Changing a nanobody at its interface with a Kribbella DUF5655 protein

The target came from a DUF5655 domain-containing protein of Kribbella: MSFAAFTPRRHWLDGHVVLAERLDSPRFTKIEVYSPRNILHAFRLHTPTEIDAEVIDWLTRAYAVGQQHHLT

The binder started as this nanobody: QVQLQESGGGLVQAGGSLRVSCAASGRTFSDTAMAWFRQAPGKEREFLAAMASSGSTRYGDSVRGRFTISRDYAKNSVDLQLDGLRPEDTAVYYCAAIEFSSRGRSLLYTFYWGQGTQVTVSS

In silico complex, binder last:
């Protein structure tokens, strides 16, 4: 499973991060539990300025999850 | 290509302070974001702080109010000021950079990692 991705749409980007725990944010449009340690969080970005420190936090957490799976 | 190097780690007494730096070479960070993590032996990597290219910041819950992320444009670095240190803050501190780029309408990203700097807090 891809730990994070951005999918272009006509007027926005759909994004997701797979995290080892559930995070709360009004920006998440969907949360889907694949397993207790693999929880998809979906969101939508309309402008580049919406890639703020919160999105950076999400991406870095998701990358850490994917890195751990590759190392084990 | 971006290369990252952490510095500023060391041994400090509880209640003390350190400043860790993440220096980059090869490119300006105008299109990048920076983050700091730490990892103690046997524990999962813990998010500490992030700064977007716009300057917006976010902190992990365990360090909010004690740690401060900032940019040093002269050194082309992102620093993390560690105040009020406790023995449980002992860990290897890592920085990461995320460079965004476009390919048509697609948003792409590349992660760059530092090798880490050890911070040890004695009681």

The site combined a target helix, running through A53, I56, L59, T60 and Y63, with strand residues such as A4, F6, P8 and L13 and the nearby loops. The binder met the helix with its framework and all three CDR loops, and CDR3 also reached the strands. Residues are numbered sequentially along each chain, not by an antibody scheme. Nothing here was measured: the structures and effects on binding are a prediction model's presumably reasonable guesses.

Each variant was compared with the parent sequence, meaning the best design up to that point. The first change was Y109->F in CDR3, where the tyrosine hydrogen bonded to the backbone of target A4 and rested on F6. It was predicted to be harmless but no real gain, so the parent sequence stayed. The phenylalanine lay against target A4, A5, F6 and L59, and this wider packing may have offset the lost hydrogen bond. Elsewhere, binder R58 came close to the like charge of target R61.

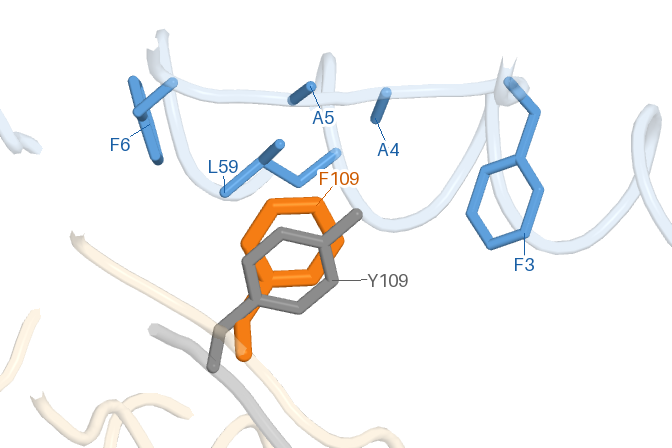
Y109->F, with the old side chain in gray, the new one in orange, and target A4, A5, F6 and L59 in blue. Dashes in these pictures mark polar contacts in a single prediction; the text goes by what most predictions agree on, which may be fewer bonds.

S106->T added a methyl group to a CDR3 serine that only grazed target P8. The change was computed to be unfavorable. The variant could not be placed reliably on the target, leaving no new contacts to inspect. Perhaps a branched side chain suited this part of the loop poorly.

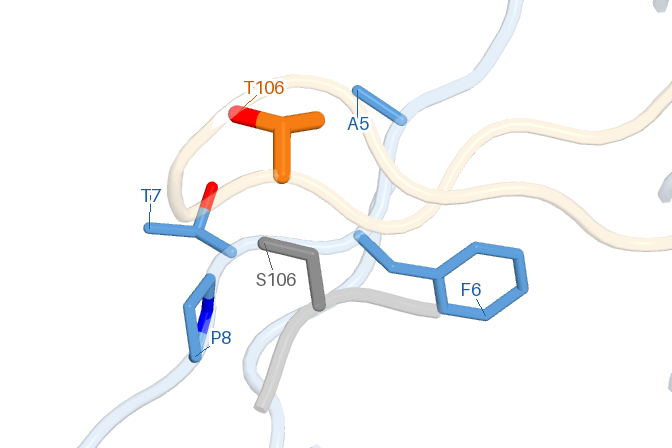
S106->T, overlaid on the parent's pose, beside target F6, T7 and P8.

F100->Y put a hydroxyl on a CDR3 ring that sat against target I51, I56 and L59. This was predicted to be harmful, and no dependable pose emerged. Those neighbors were all hydrocarbon side chains, so the hydroxyl may have had to shed water without finding a partner.

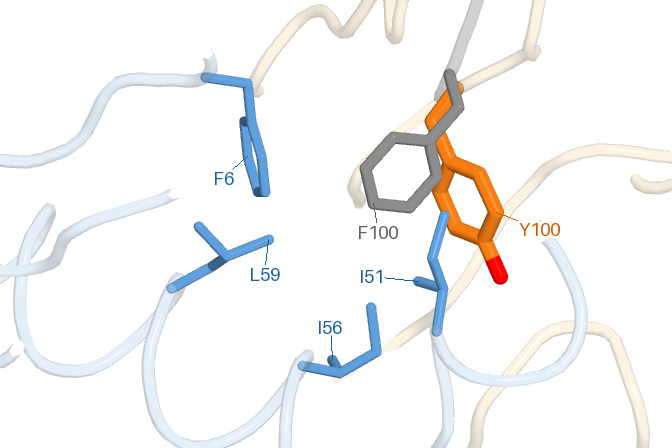
F100->Y among target F6, I51, I56 and L59.

In CDR2, A52->Y replaced an alanine in contact with target D52. The result was computed to be unfavorable. The variant's position was uncertain, but a tyrosine ring probably needed more room than the methyl group had occupied.

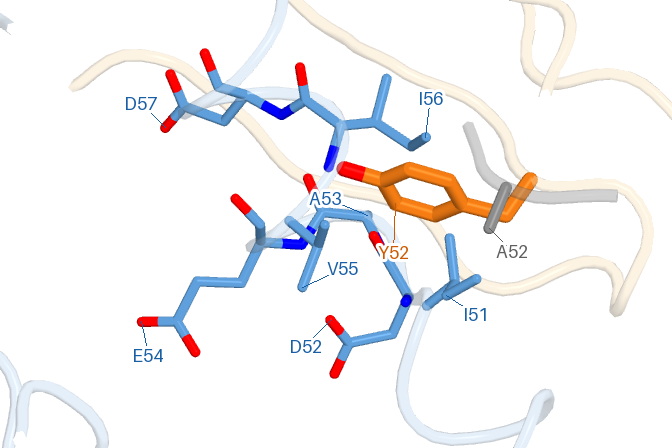
A52->Y, laid onto the parent's pose, along target residues I51 to D57.

A50->P, also in CDR2, changed an alanine that leaned on target I56. Proline was predicted to be harmful here, and its contacts could not be established. It restricts the backbone and lacks an amide hydrogen, so it may have distorted the binder strand facing the helix.

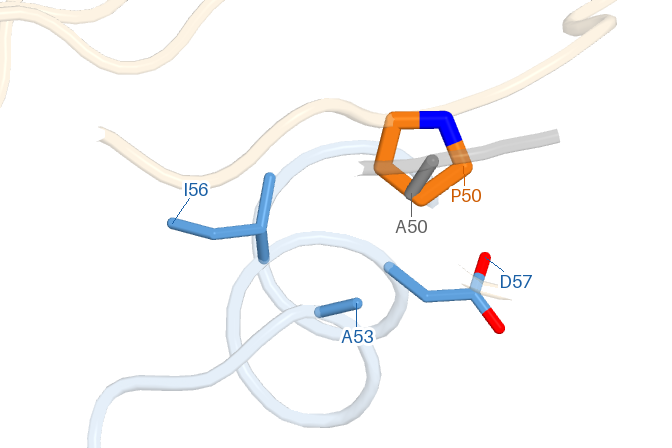
A50->P near target A53, I56 and D57.

S54->D gave a negative charge to a CDR2 position that had no lasting contact with the target. It was computed to be unfavorable, with no trustworthy placement of the binder. The contacts did not explain this result.

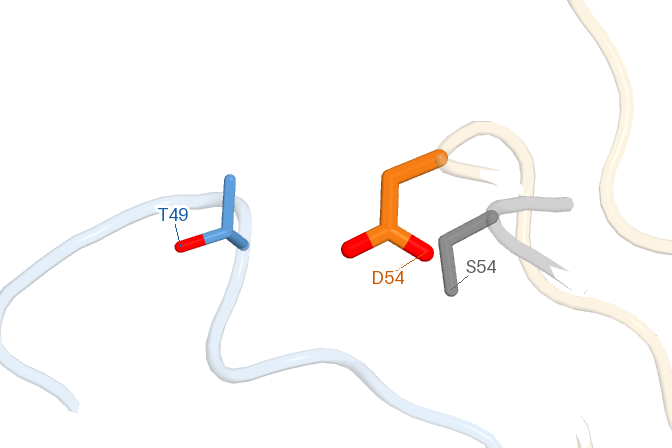
S54->D shown with target T49.

Back in CDR3, L107->Y exchanged a leucine nestled against target F6 and L13. The exchange was predicted to be harmful and left the pose unresolved. A plausible reading is that this nonpolar patch accommodated leucine better than a longer, rigid ring with a polar tip.

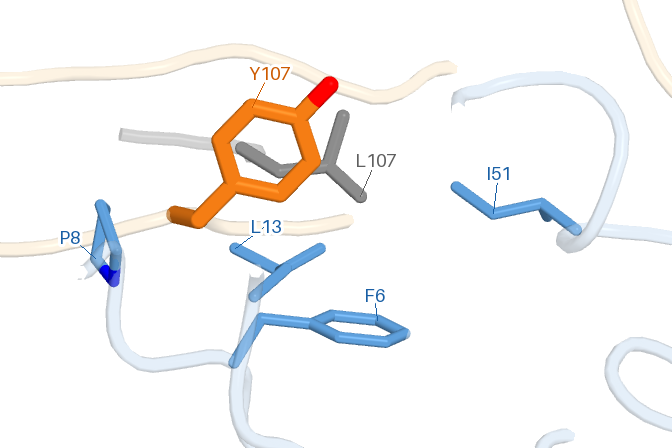
L107->Y beside target F6, P8, L13 and I51.

F111->S removed a CDR3 ring that covered target L59, T60 and Y63. That was computed to be unfavorable. No reliable complex was obtained, but a small polar serine would likely have left this largely hydrophobic stretch of helix poorly covered.

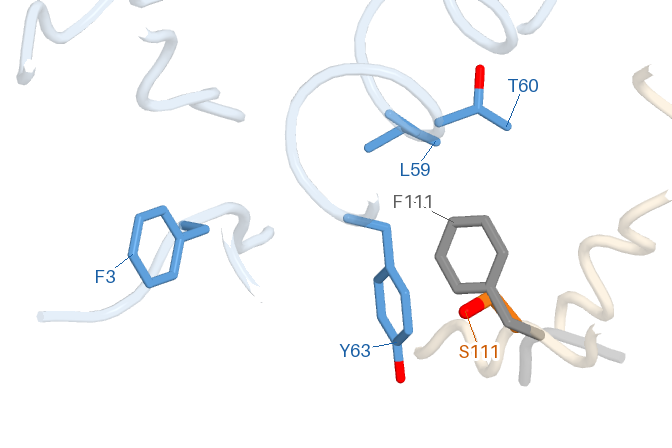
F111->S facing target L59, T60 and Y63.

Near the start of CDR3, I98->F enlarged a residue that touched target I56, L59 and T60. The larger side chain was predicted to be harmful, and the binder had no clear position. The ring may have crowded the middle of the interface.

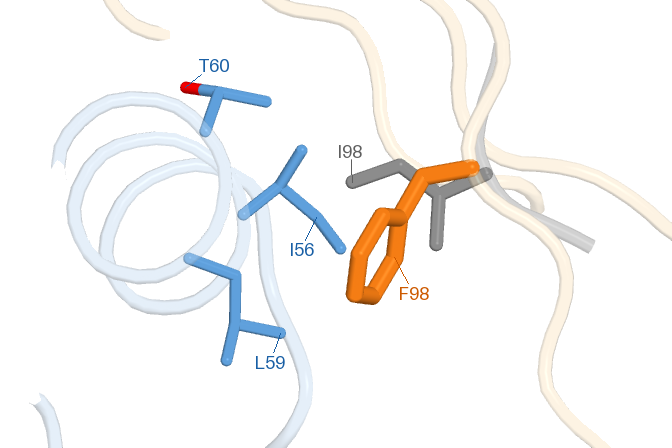
I98->F opposite target I56, L59 and T60.

S56->R replaced a CDR2 serine that hydrogen bonded to the backbone of target A53. Arginine was computed to be unfavorable, and its contacts remained uncertain. Although the acidic target D52 was nearby, the long side chain probably could not reproduce serine's short hydrogen bond.

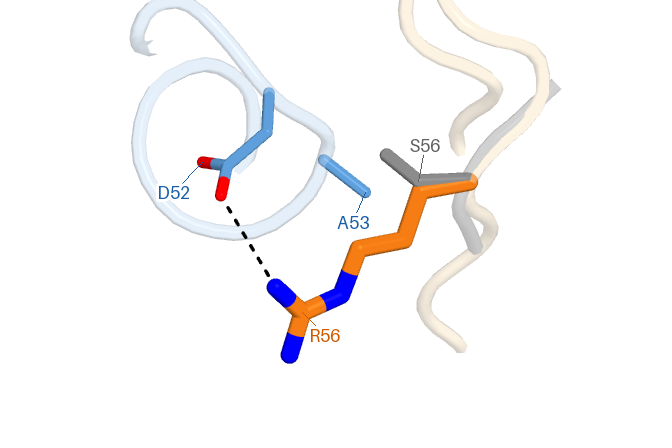
S56->R next to target D52 and A53.

I98->Q put a polar amide where the binder's isoleucine met target I56, L59 and T60. This change was predicted to be harmful. Without a credible pose the reason was a guess, but burying an amide among mostly nonpolar groups is usually costly.

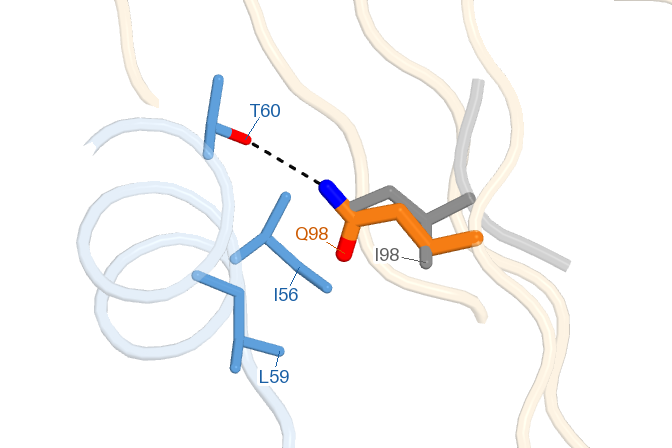
I98->Q with target I56, L59 and T60.

I98->V trimmed one carbon from the same isoleucine, with its contacts to target I56, L59 and T60. It was predicted to be helpful, and the variant became the parent sequence. The valine only brushed target T60, so added contact at this position could not explain the gain. Taken with phenylalanine and glutamine, it suggested a tight nonpolar space, where a smaller residue might let its neighbors settle against the helix.

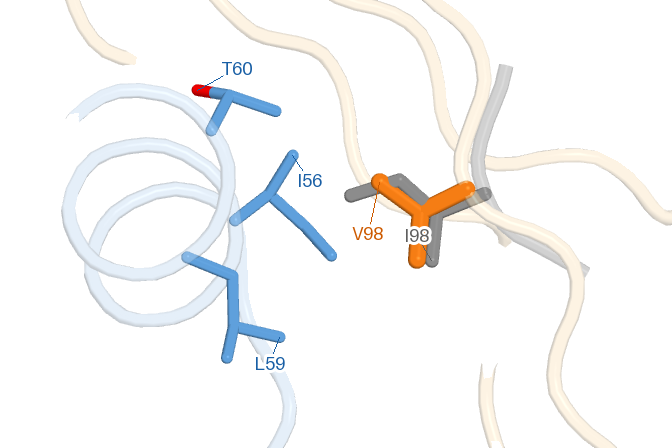
I98->V alongside target I56, L59 and T60.

With V98 carried forward, A50->F placed a ring where the CDR2 alanine touched target I56. The outcome was computed to be strongly unfavorable, and no convincing pose was found. The ring probably collided with the helix. Together with the proline result, this pointed to a need for a small residue with an ordinary backbone.

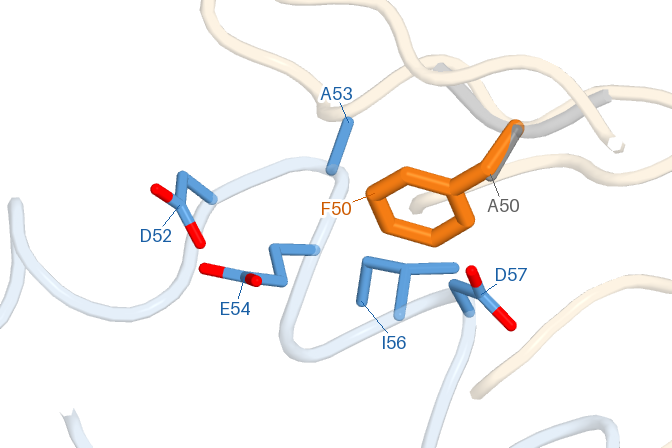
A50->F, superimposed on the parent's pose, near target A53, I56 and D57.

S106->A took the hydroxyl off the CDR3 serine that lightly touched target P8. This was computed to be favorable and joined V98 in the parent sequence. Alanine made the same glancing contact, while binder F37 lost a contact with target A64, so the contacts offered no clear explanation. Since threonine had gone the other way, the loop may have preferred a small, unbranched residue with no hydroxyl to satisfy.

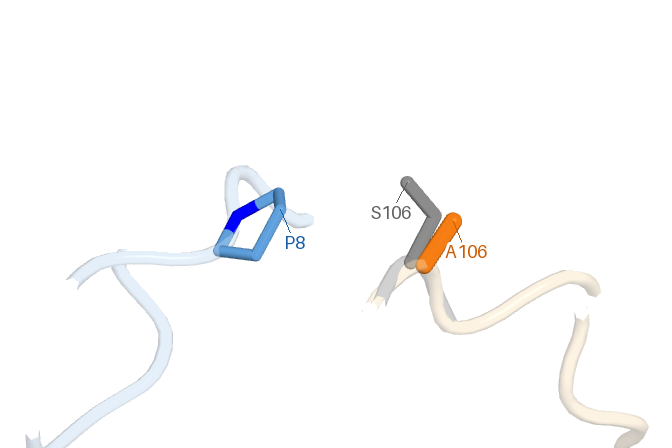
S106->A beside target P8.

F111->I swapped the CDR3 ring lying on target L59, T60 and Y63 for a branched aliphatic side chain. The swap was predicted to be helpful and was kept along with V98 and A106. Isoleucine still met target L59 and Y63, though no longer T60. Around it, binder Y109 gained packing on target L59 and a hydrogen bond to Y63, binder F37 regained target A64, and binder W113 lost its contact with Y63. Unlike serine, isoleucine presumably preserved the hydrophobic cover, while being compact enough to let Y109 move in.

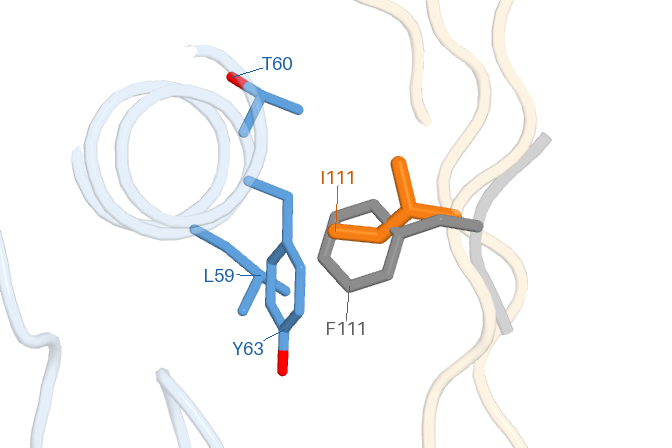
F111->I against target L59, T60 and Y63.

S56->L put a hydrophobic residue in place of the CDR2 serine bonded to the backbone of target A53. Leucine was predicted to be very harmful, and the binder could not be positioned with any certainty. Its side chain cannot form that hydrogen bond and, like arginine, is much larger than serine, so both results suggested that a small polar residue fitted best here.

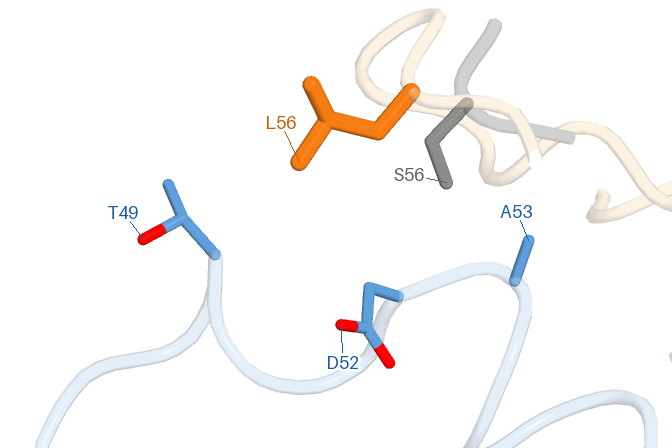
S56->L near target T49, D52 and A53.

In CDR1, A35->R brought a long, charged side chain to an alanine position resting on target T60. It was computed to be highly unfavorable and gave no reliable pose. Arginine probably lacked both room and a compensating charge so close to the helix.

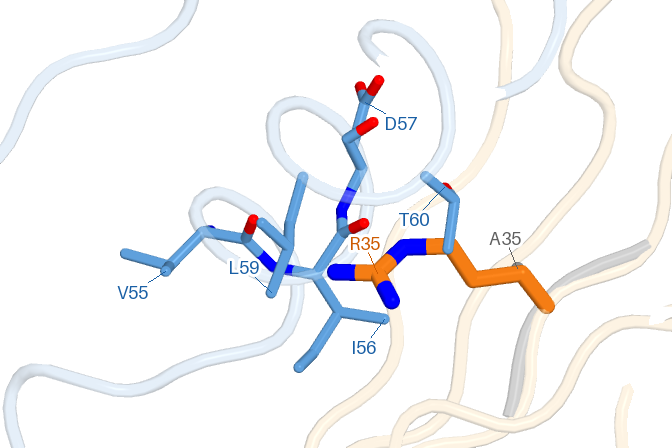
A35->R, overlaid on the parent's pose, with target I56, D57, L59 and T60.

The best design overall carried I98->V + S106->A + F111->I, all in CDR3. Together these changes were computed to be strongly favorable relative to the start, although the modelled interface was only moderately confident.

Its sequence was: QVQLQESGGGLVQAGGSLRVSCAASGRTFSDTAMAWFRQAPGKEREFLAAMASSGSTRYGDSVRGRFTISRDYAKNSVDLQLDGLRPEDTAVYYCAAVEFSSRGRALLYTIYWGQGTQVTVSS

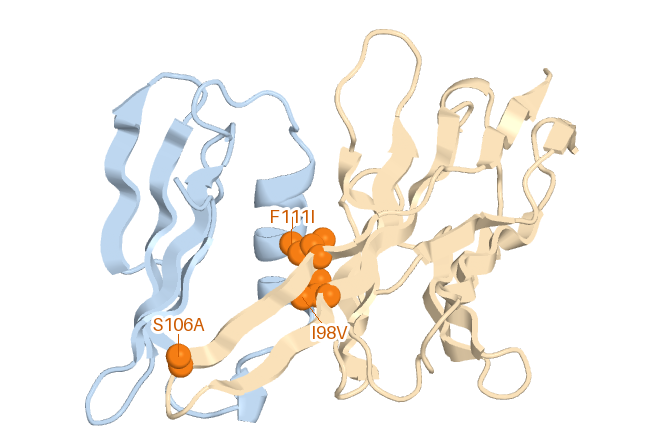
The whole final complex, with the target in pale blue, the binder in pale orange, and the side chains that differ from the start as orange spheres.

The predictions favored a binder that covered the target's hydrophobic surface without crowding it. Binder F100 lay on target I51, I56 and L59, binder L107 on target F6 and L13, and binder I111 on target L59 and Y63. An aromatic residue at binder position 109 linked strand and helix. Its hydroxyl appeared dispensable at the start, but in the final model Y109 hydrogen bonded to target S2, Y63 and the backbone of A4. Framework residues F37 and F47 added packing along the helix. Binder R58 formed salt bridges with target E54 and D57, binder E44 paired with target R37, and binder R105 bonded to the backbone of target R9, though none of these supporting positions was varied.

Close to the helix, the predictions favored small side chains: alanine at binder positions 35, 50 and 52, valine at 98, and a hydrogen-bonding serine at 56. Alanine was also preferred at 106, beside target P8. They argued against bulk at these positions, proline at 50, aspartate at 54, and polar groups at the hydrophobic positions 98, 100, 107 and 111.